The target is the type IV secretion protein Rhs from Enterobacteriaceae, and the sequence used here may be a single domain of it.

Target sequence: MASVPIPGPGSIVIAGNMREARRQGMSRNMATPSTYYWFYQKVRNGGPWDDKKFDPYFAAFGNFNFGATGTAAGIPANILLMGAGWAQDRAGTSKPEWGKWYEKPPYGDDPTDQRNIREGIDYAIQNGY

The site centres on a target loop bearing Met26, Asn29, Met30, Ala31 and Thr32, which runs into a helix presenting Pro33, Ser34, Tyr36, Tyr37 and Tyr40. It extends over Pro76, a helical stretch from Asn78 to Arg90, and a loop containing Trp101 and Tyr102.

The starting design is an 81-residue minibinder: FSDEEMSEEEFEGPKKLIRSFLANSVSELAVLLKSGIVSEEDVERELQIAKDFFGEKFKDDTEEFERELEKVVRRDRRRRQ

All structures and binding outcomes described here are predicted, and none is measured. Each variant adds its mutations to the parent sequence, meaning the best binder design up to that point.

## Variant 1: p.Val38Trp and p.Phe53Tyr

With p.Val38Trp and p.Phe53Tyr, the complex is predicted to form less readily. The first mutation puts a bulky ring in a binder loop, and the second adds a hydroxyl in helix 2. Neither parent nor variant can be placed reliably on the target, so contacts offer no explanation. Both mutations are dropped.

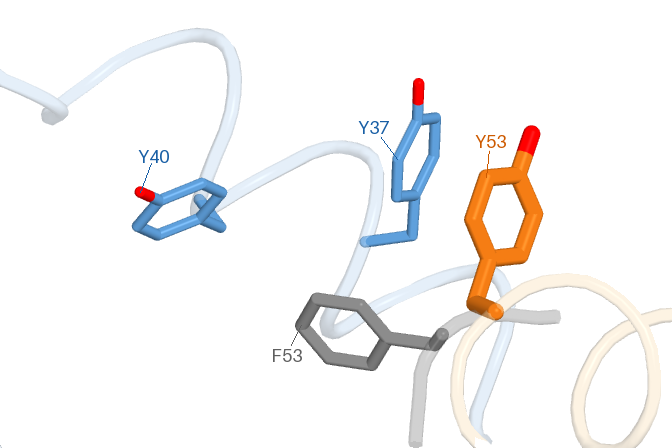
Close-up of p.Phe53Tyr with target Tyr37 and Tyr40, showing the old side chain in gray, the new one in orange and target residues in blue. Here and below, any dashes link polar atoms that lie close in one sampled model; the description keeps to bonds found in a majority of the models.

## Variant 2: p.Leu32Ile

What p.Leu32Ile does to predicted binding is weaken it. Isoleucine branches closer to the backbone than leucine and may suit the binder's helix 1 less well, but the binding geometry is too uncertain to say. The starting design remains the parent sequence.

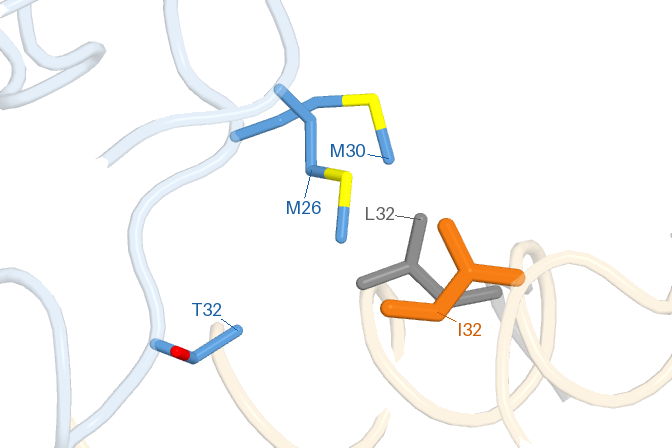
Binder mutation p.Leu32Ile with target Met26, Met30 and Thr32.

## Variant 3: p.Glu28Ser

The p.Glu28Ser variant gains predicted affinity. The binder now takes up a defined position, with its helix 1 residue Ser28 resting against target Met30 and hydrogen bonding to the backbone of target Ala31. A small polar side chain probably lets the helix approach this loop more closely than a long, charged glutamate allows. The mutation is carried forward.

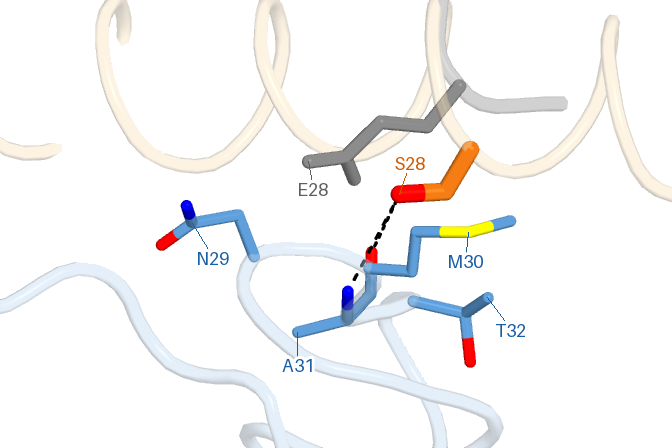
Binder mutation p.Glu28Ser with target Asn29, Met30, Ala31 and Thr32.

## Variant 4: p.Phe21Ile

In the model, p.Phe21Ile appears to improve binding greatly. In the binder's helix 1, Phe21 touches target Tyr36, whereas Ile21 meets both Tyr36 and Ile79. A compact, branched hydrophobic group seems to fit between these target residues better than a broad, flat ring. Ile21 joins Ser28 in the parent sequence.

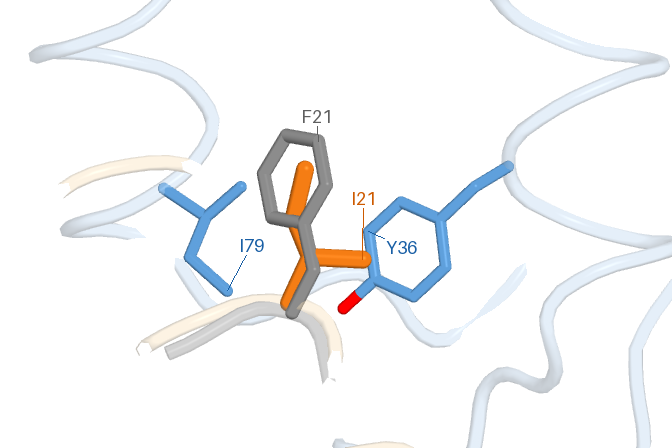
Binder mutation p.Phe21Ile with target Tyr36 and Ile79.

## Variant 5: p.Asn24Ala and p.Glu46Phe

Set against the parent sequence, the variant with p.Asn24Ala and p.Glu46Phe is predicted to be a far weaker binder. In the parent, binder Asn24 hydrogen bonds to the target's Tyr36 and Asn29 backbone, while binder Glu46, in helix 2, bonds to target Thr32 and Ser34. Neither new side chain can make such bonds, and the variant has no dependable placement. The two effects cannot be separated, and neither mutation is kept.

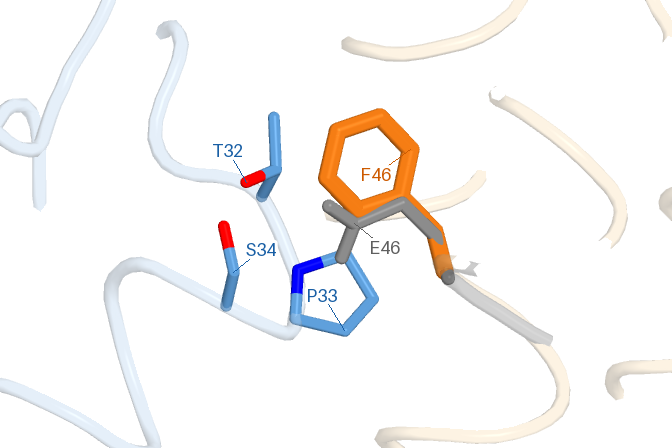
Binder mutation p.Glu46Phe with target Thr32, Pro33 and Ser34.

## Variant 6: p.Asn24Ala and p.Ser28Tyr

With p.Asn24Ala and p.Ser28Tyr, the complex is expected to form far less readily. Binder Ala24 makes no lasting contact, and Tyr28 gives up the bond to the target's Ala31 backbone for one to the Asn29 backbone. Binder Lys16, Ser20 and Val31 also lose contacts, although Ile49 reaches target Tyr37. The large ring may displace helix 1, but losing Asn24 could contribute too. Both mutations are discarded.

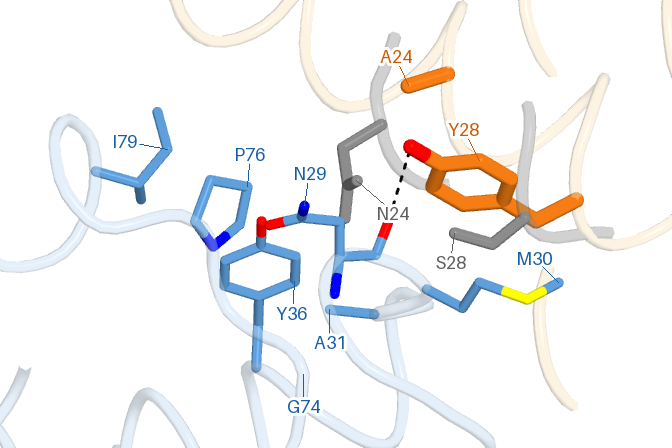
Binder mutations p.Ser28Tyr and p.Asn24Ala with target residues including Asn29, Met30, Ala31 and Tyr36.

## Variant 7: p.Phe53Tyr

The computed effect of p.Phe53Tyr alone is to weaken binding. Binder Phe53 lies against target Tyr36, Tyr37 and Tyr40, of which Tyr53 retains only Tyr37. The added hydroxyl may be hard to accommodate in this aromatic cluster, pushing the ring out of place. The parent sequence keeps Phe53.

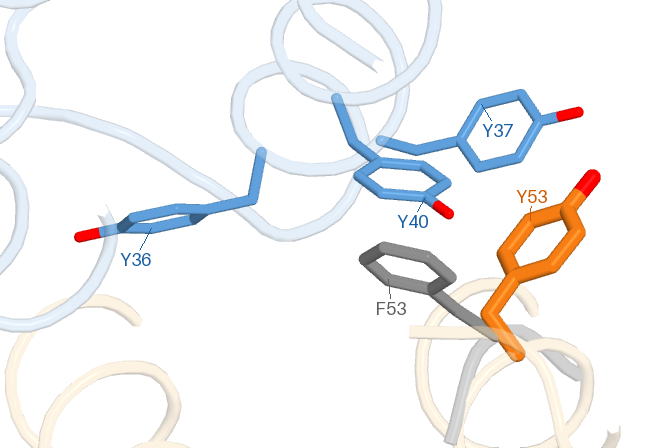
Binder mutation p.Phe53Tyr with target Tyr36, Tyr37 and Tyr40.

## Variant 8: p.Ser28Leu

The p.Ser28Leu variant loses a great deal of predicted affinity. Leucine touches target Met30, Ala31 and Thr32 but lacks serine's hydrogen bond to the Ala31 backbone. Elsewhere, binder Ser20 and Ile21 leave target Ile79, and binder Lys16 leaves target Tyr102. The extra local packing seems to come at the cost of seating the whole helix, so Ser28 stays.

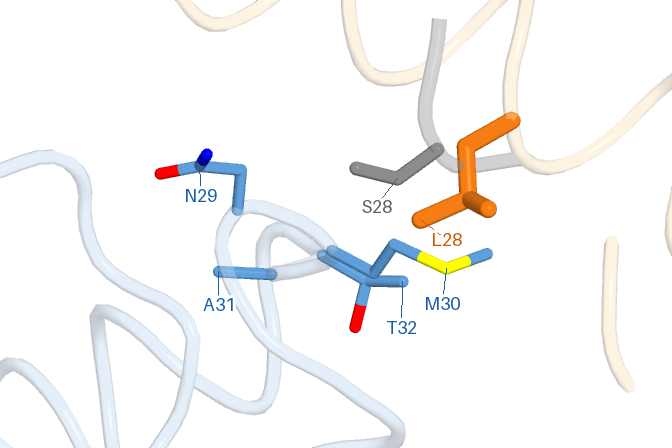
Binder mutation p.Ser28Leu with target Asn29, Met30, Ala31 and Thr32.

## Variant 9: p.Ile49Leu

The mutation p.Ile49Leu appears to have little or no effect on modelled binding. This helix 2 position still covers target Pro33 and Ser34 and now also reaches Tyr37. Meanwhile, binder Glu46 loses its bond to target Thr32, and binder Phe53 loses target Tyr36. The gain and losses may cancel, and the parent sequence is unchanged.

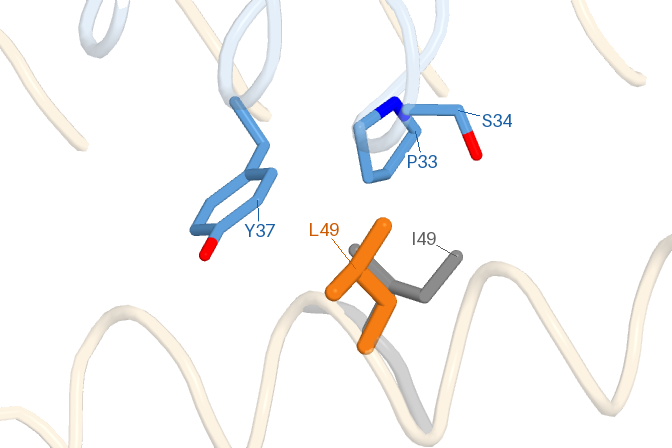
Binder mutation p.Ile49Leu with target Pro33, Ser34 and Tyr37.

## Variant 10: p.Ile49Met

Compared with the parent sequence, the p.Ile49Met variant is predicted to be a roughly equivalent binder. Flexible methionine also adds target Tyr37 to the contacts with Pro33 and Ser34, this time without losses elsewhere. Reaching that ring from here therefore seems to be worth little, and the mutation is not adopted.

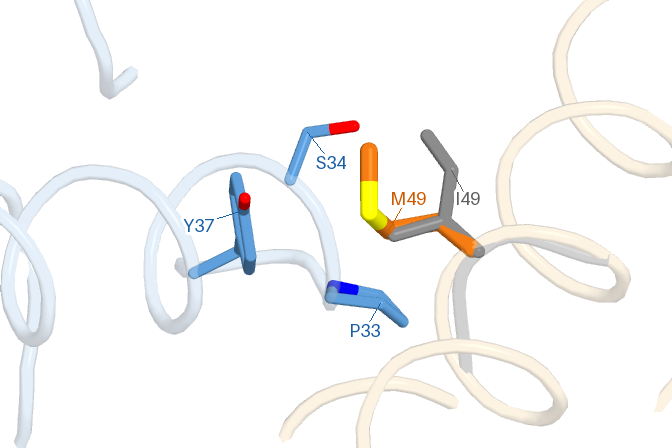
Binder mutation p.Ile49Met with target Pro33, Ser34 and Tyr37.

## Variant 11: p.Asn24Ser

With p.Asn24Ser, the complex is predicted to form about as readily as before. Serine keeps the hydrogen bond to target Tyr36 but loses the target's Asn29 backbone and Pro76. Binder Ser28 picks up a bond to that same backbone, which may compensate. A short polar side chain seems sufficient, though the parent sequence retains Asn24.

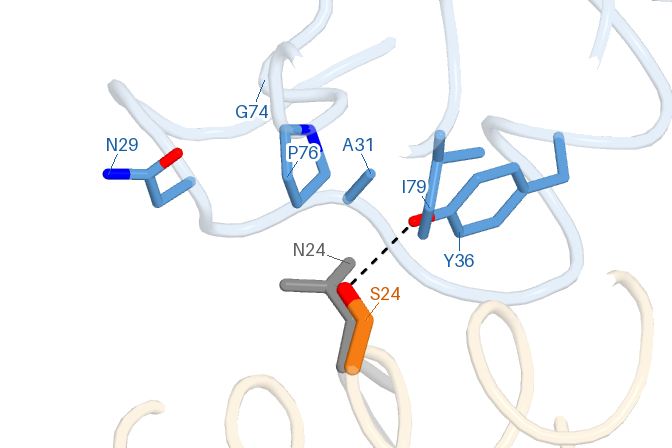
Binder mutation p.Asn24Ser with target residues including Asn29, Tyr36 and Pro76.

## Variant 12: p.Ser2Pro and p.Ser20Met

What p.Ser2Pro and p.Ser20Met together do to predicted binding is strengthen it. In the binder's N-terminal loop, Ser2 has no stable partner, whereas Pro2 lies on target Trp86 and Arg90. In helix 1, Met20 extends serine's contact with target Ile79 to Asn78 and Met82, while binder Lys16 shifts its packing from target Tyr102 to Met82. Both mutations plausibly bury more nonpolar surface, and neither can be credited alone. Both enter the parent sequence.

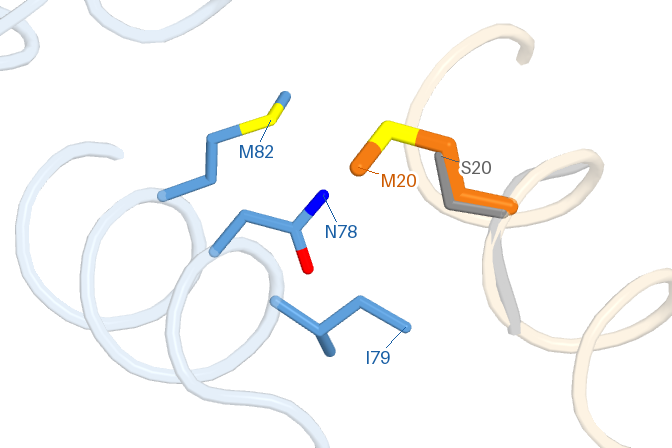
Binder mutation p.Ser20Met with target Asn78, Ile79 and Met82.

## Variant 13: p.Glu12Phe and p.Ser28Lys

The variant carrying p.Glu12Phe and p.Ser28Lys loses computed affinity. Binder Phe12 does not hold glutamate's contact with target Tyr102, and binder Lys28 bonds to the target backbone at Asn29 in place of Ala31. Binder Pro2 also leaves target Trp86 and Arg90, although binder Pro14 and Lys16 gain contacts. A long side chain at position 28 may again shift the helix, but either mutation could be responsible. Neither is retained.

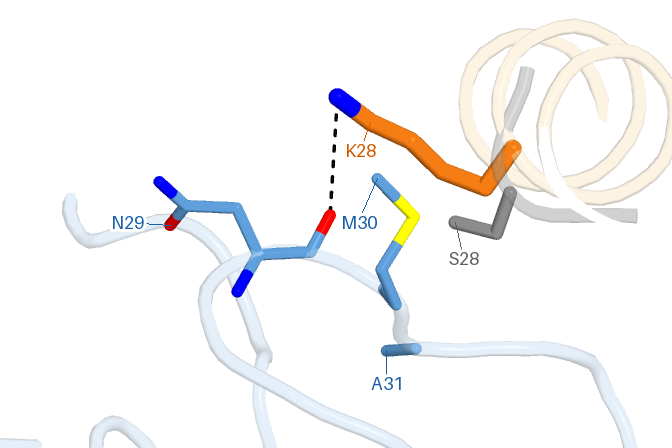
Binder mutation p.Ser28Lys with target Asn29, Met30 and Ala31.

## Variant 14: p.Leu29Phe and p.Glu46His

Together, p.Leu29Phe and p.Glu46His appear to impair modelled binding. Binder Phe29 adds target Pro33 to leucine's contact with Thr32. Binder His46 stays against target Thr32, Pro33 and Ser34 but makes none of glutamate's hydrogen bonds. Elsewhere, binder Ser25 gains a bond to the target's Ala31 backbone, and binder Ile37 loses target Met26. The missing glutamate bonds are a plausible cause, though not an isolated one, and the pair is dropped.

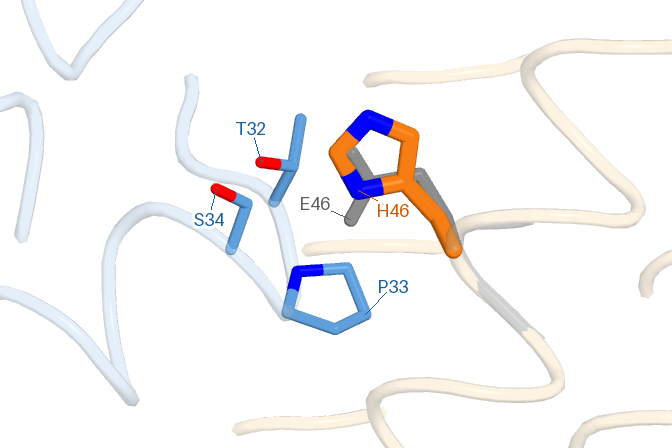
Binder mutation p.Glu46His with target Thr32, Pro33 and Ser34.

## Variant 15: p.Glu46Ile

Set against the parent sequence, the p.Glu46Ile variant is a far weaker binder in the predictions. Isoleucine still touches target Thr32 and Pro33 but cannot replace the hydrogen bonds to Thr32 and to the side chain and backbone of Ser34. Binder Met20 and Asn24 lose contacts as well. This single mutation suggests that the carboxylate anchors the binder at the start of the target helix, where hydroxyls and a backbone amide offer donors. Glu46 stays.

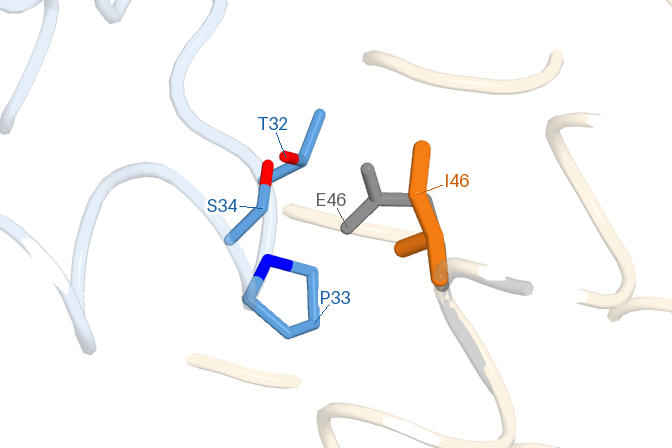
Binder mutation p.Glu46Ile with target Thr32, Pro33 and Ser34.

## Variant 16: p.Ile21Tyr and p.Leu32Ile

With p.Ile21Tyr and p.Leu32Ile, the complex is expected to form far less readily. Both positions keep their target partners, Tyr36 and Ile79 for position 21 and Met26 and Met30 for position 32, so local contacts do not explain the drop. Farther away, binder Pro2 and Glu12 disengage while Pro14 meets target Trp86. A ring at position 21 may reseat the helix, but p.Leu32Ile is also unfavorable alone in the starting design. Neither mutation is carried forward.

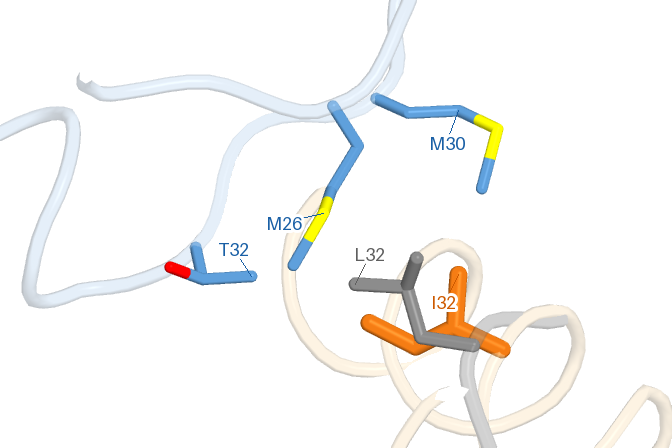
Binder mutation p.Leu32Ile with target Met26, Met30 and Thr32.

## Variant 17: p.Ser28Ile

The predicted effect of p.Ser28Ile is to weaken binding sharply. Isoleucine keeps target Met30 but loses the bond to the Ala31 backbone. Binder Glu12, Lys16 and Met20 each give up a contact, although Leu17 gains target Ile79. As with leucine, added bulk here seems to disturb helix 1 well beyond the mutation. The parent sequence keeps Ser28.

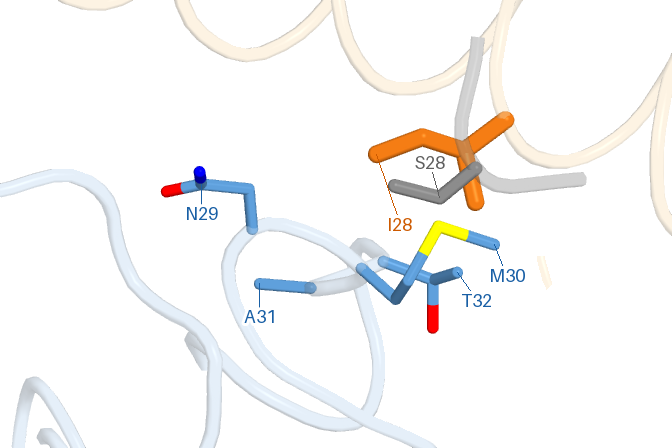
Binder mutation p.Ser28Ile with target Asn29, Met30, Ala31 and Thr32.

## Variant 18: p.Ile49Thr

The p.Ile49Thr variant keeps about the same predicted affinity. The smaller, more polar threonine holds target Pro33 and lets go of Ser34, while binder Leu17 gains target Ile79. Contact with Pro33, shared by every residue tried here, may be all this position needs. The mutation is not adopted.

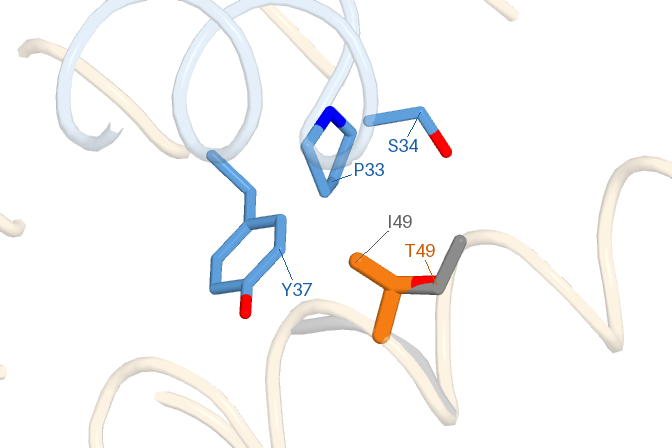
Binder mutation p.Ile49Thr with target Pro33, Ser34 and Tyr37.

## The resulting design and its interface

The best design overall carries p.Ser2Pro, p.Ser20Met, p.Phe21Ile and p.Glu28Ser. It is predicted to bind far better than the starting design, and its interface is modelled with confidence.

Final sequence: FPDEEMSEEEFEGPKKLIRMILANSVSSLAVLLKSGIVSEEDVERELQIAKDFFGEKFKDDTEEFERELEKVVRRDRRRRQ

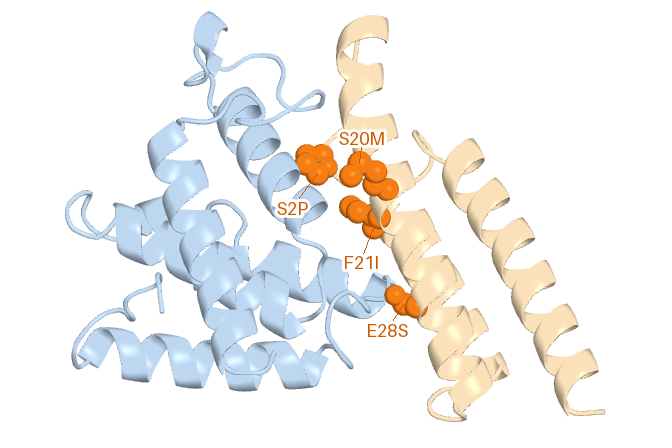
The whole final complex, with the target in pale blue, the binder in pale orange and side chains that differ from the start as orange spheres.

The predictions favor a binder that hydrogen bonds to the target stretch from Asn29 to Tyr36. Binder position 28 does best with a small serine that reaches the target's Ala31 backbone, and position 46 with a glutamate engaging target Thr32 and Ser34. Position 24 accepts asparagine or serine, both of which bond to target Tyr36.

Around these bonds, the predictions favor closely fitted hydrophobic groups: binder Ile21 against target Tyr36 and Ile79, binder Phe53 in the target's tyrosine cluster and, less certainly, binder Leu32 against target Met26 and Met30. Binder Pro2 and Met20, supported only as a pair, extend coverage along the target helix from Asn78 to Arg90. Position 49 is permissive, taking isoleucine, leucine, methionine or threonine about equally.

The changes to avoid, on this computed evidence, are bulky or long side chains at binder position 28, loss of the carboxylate at 46, an aromatic ring at 21 and an added hydroxyl at 53.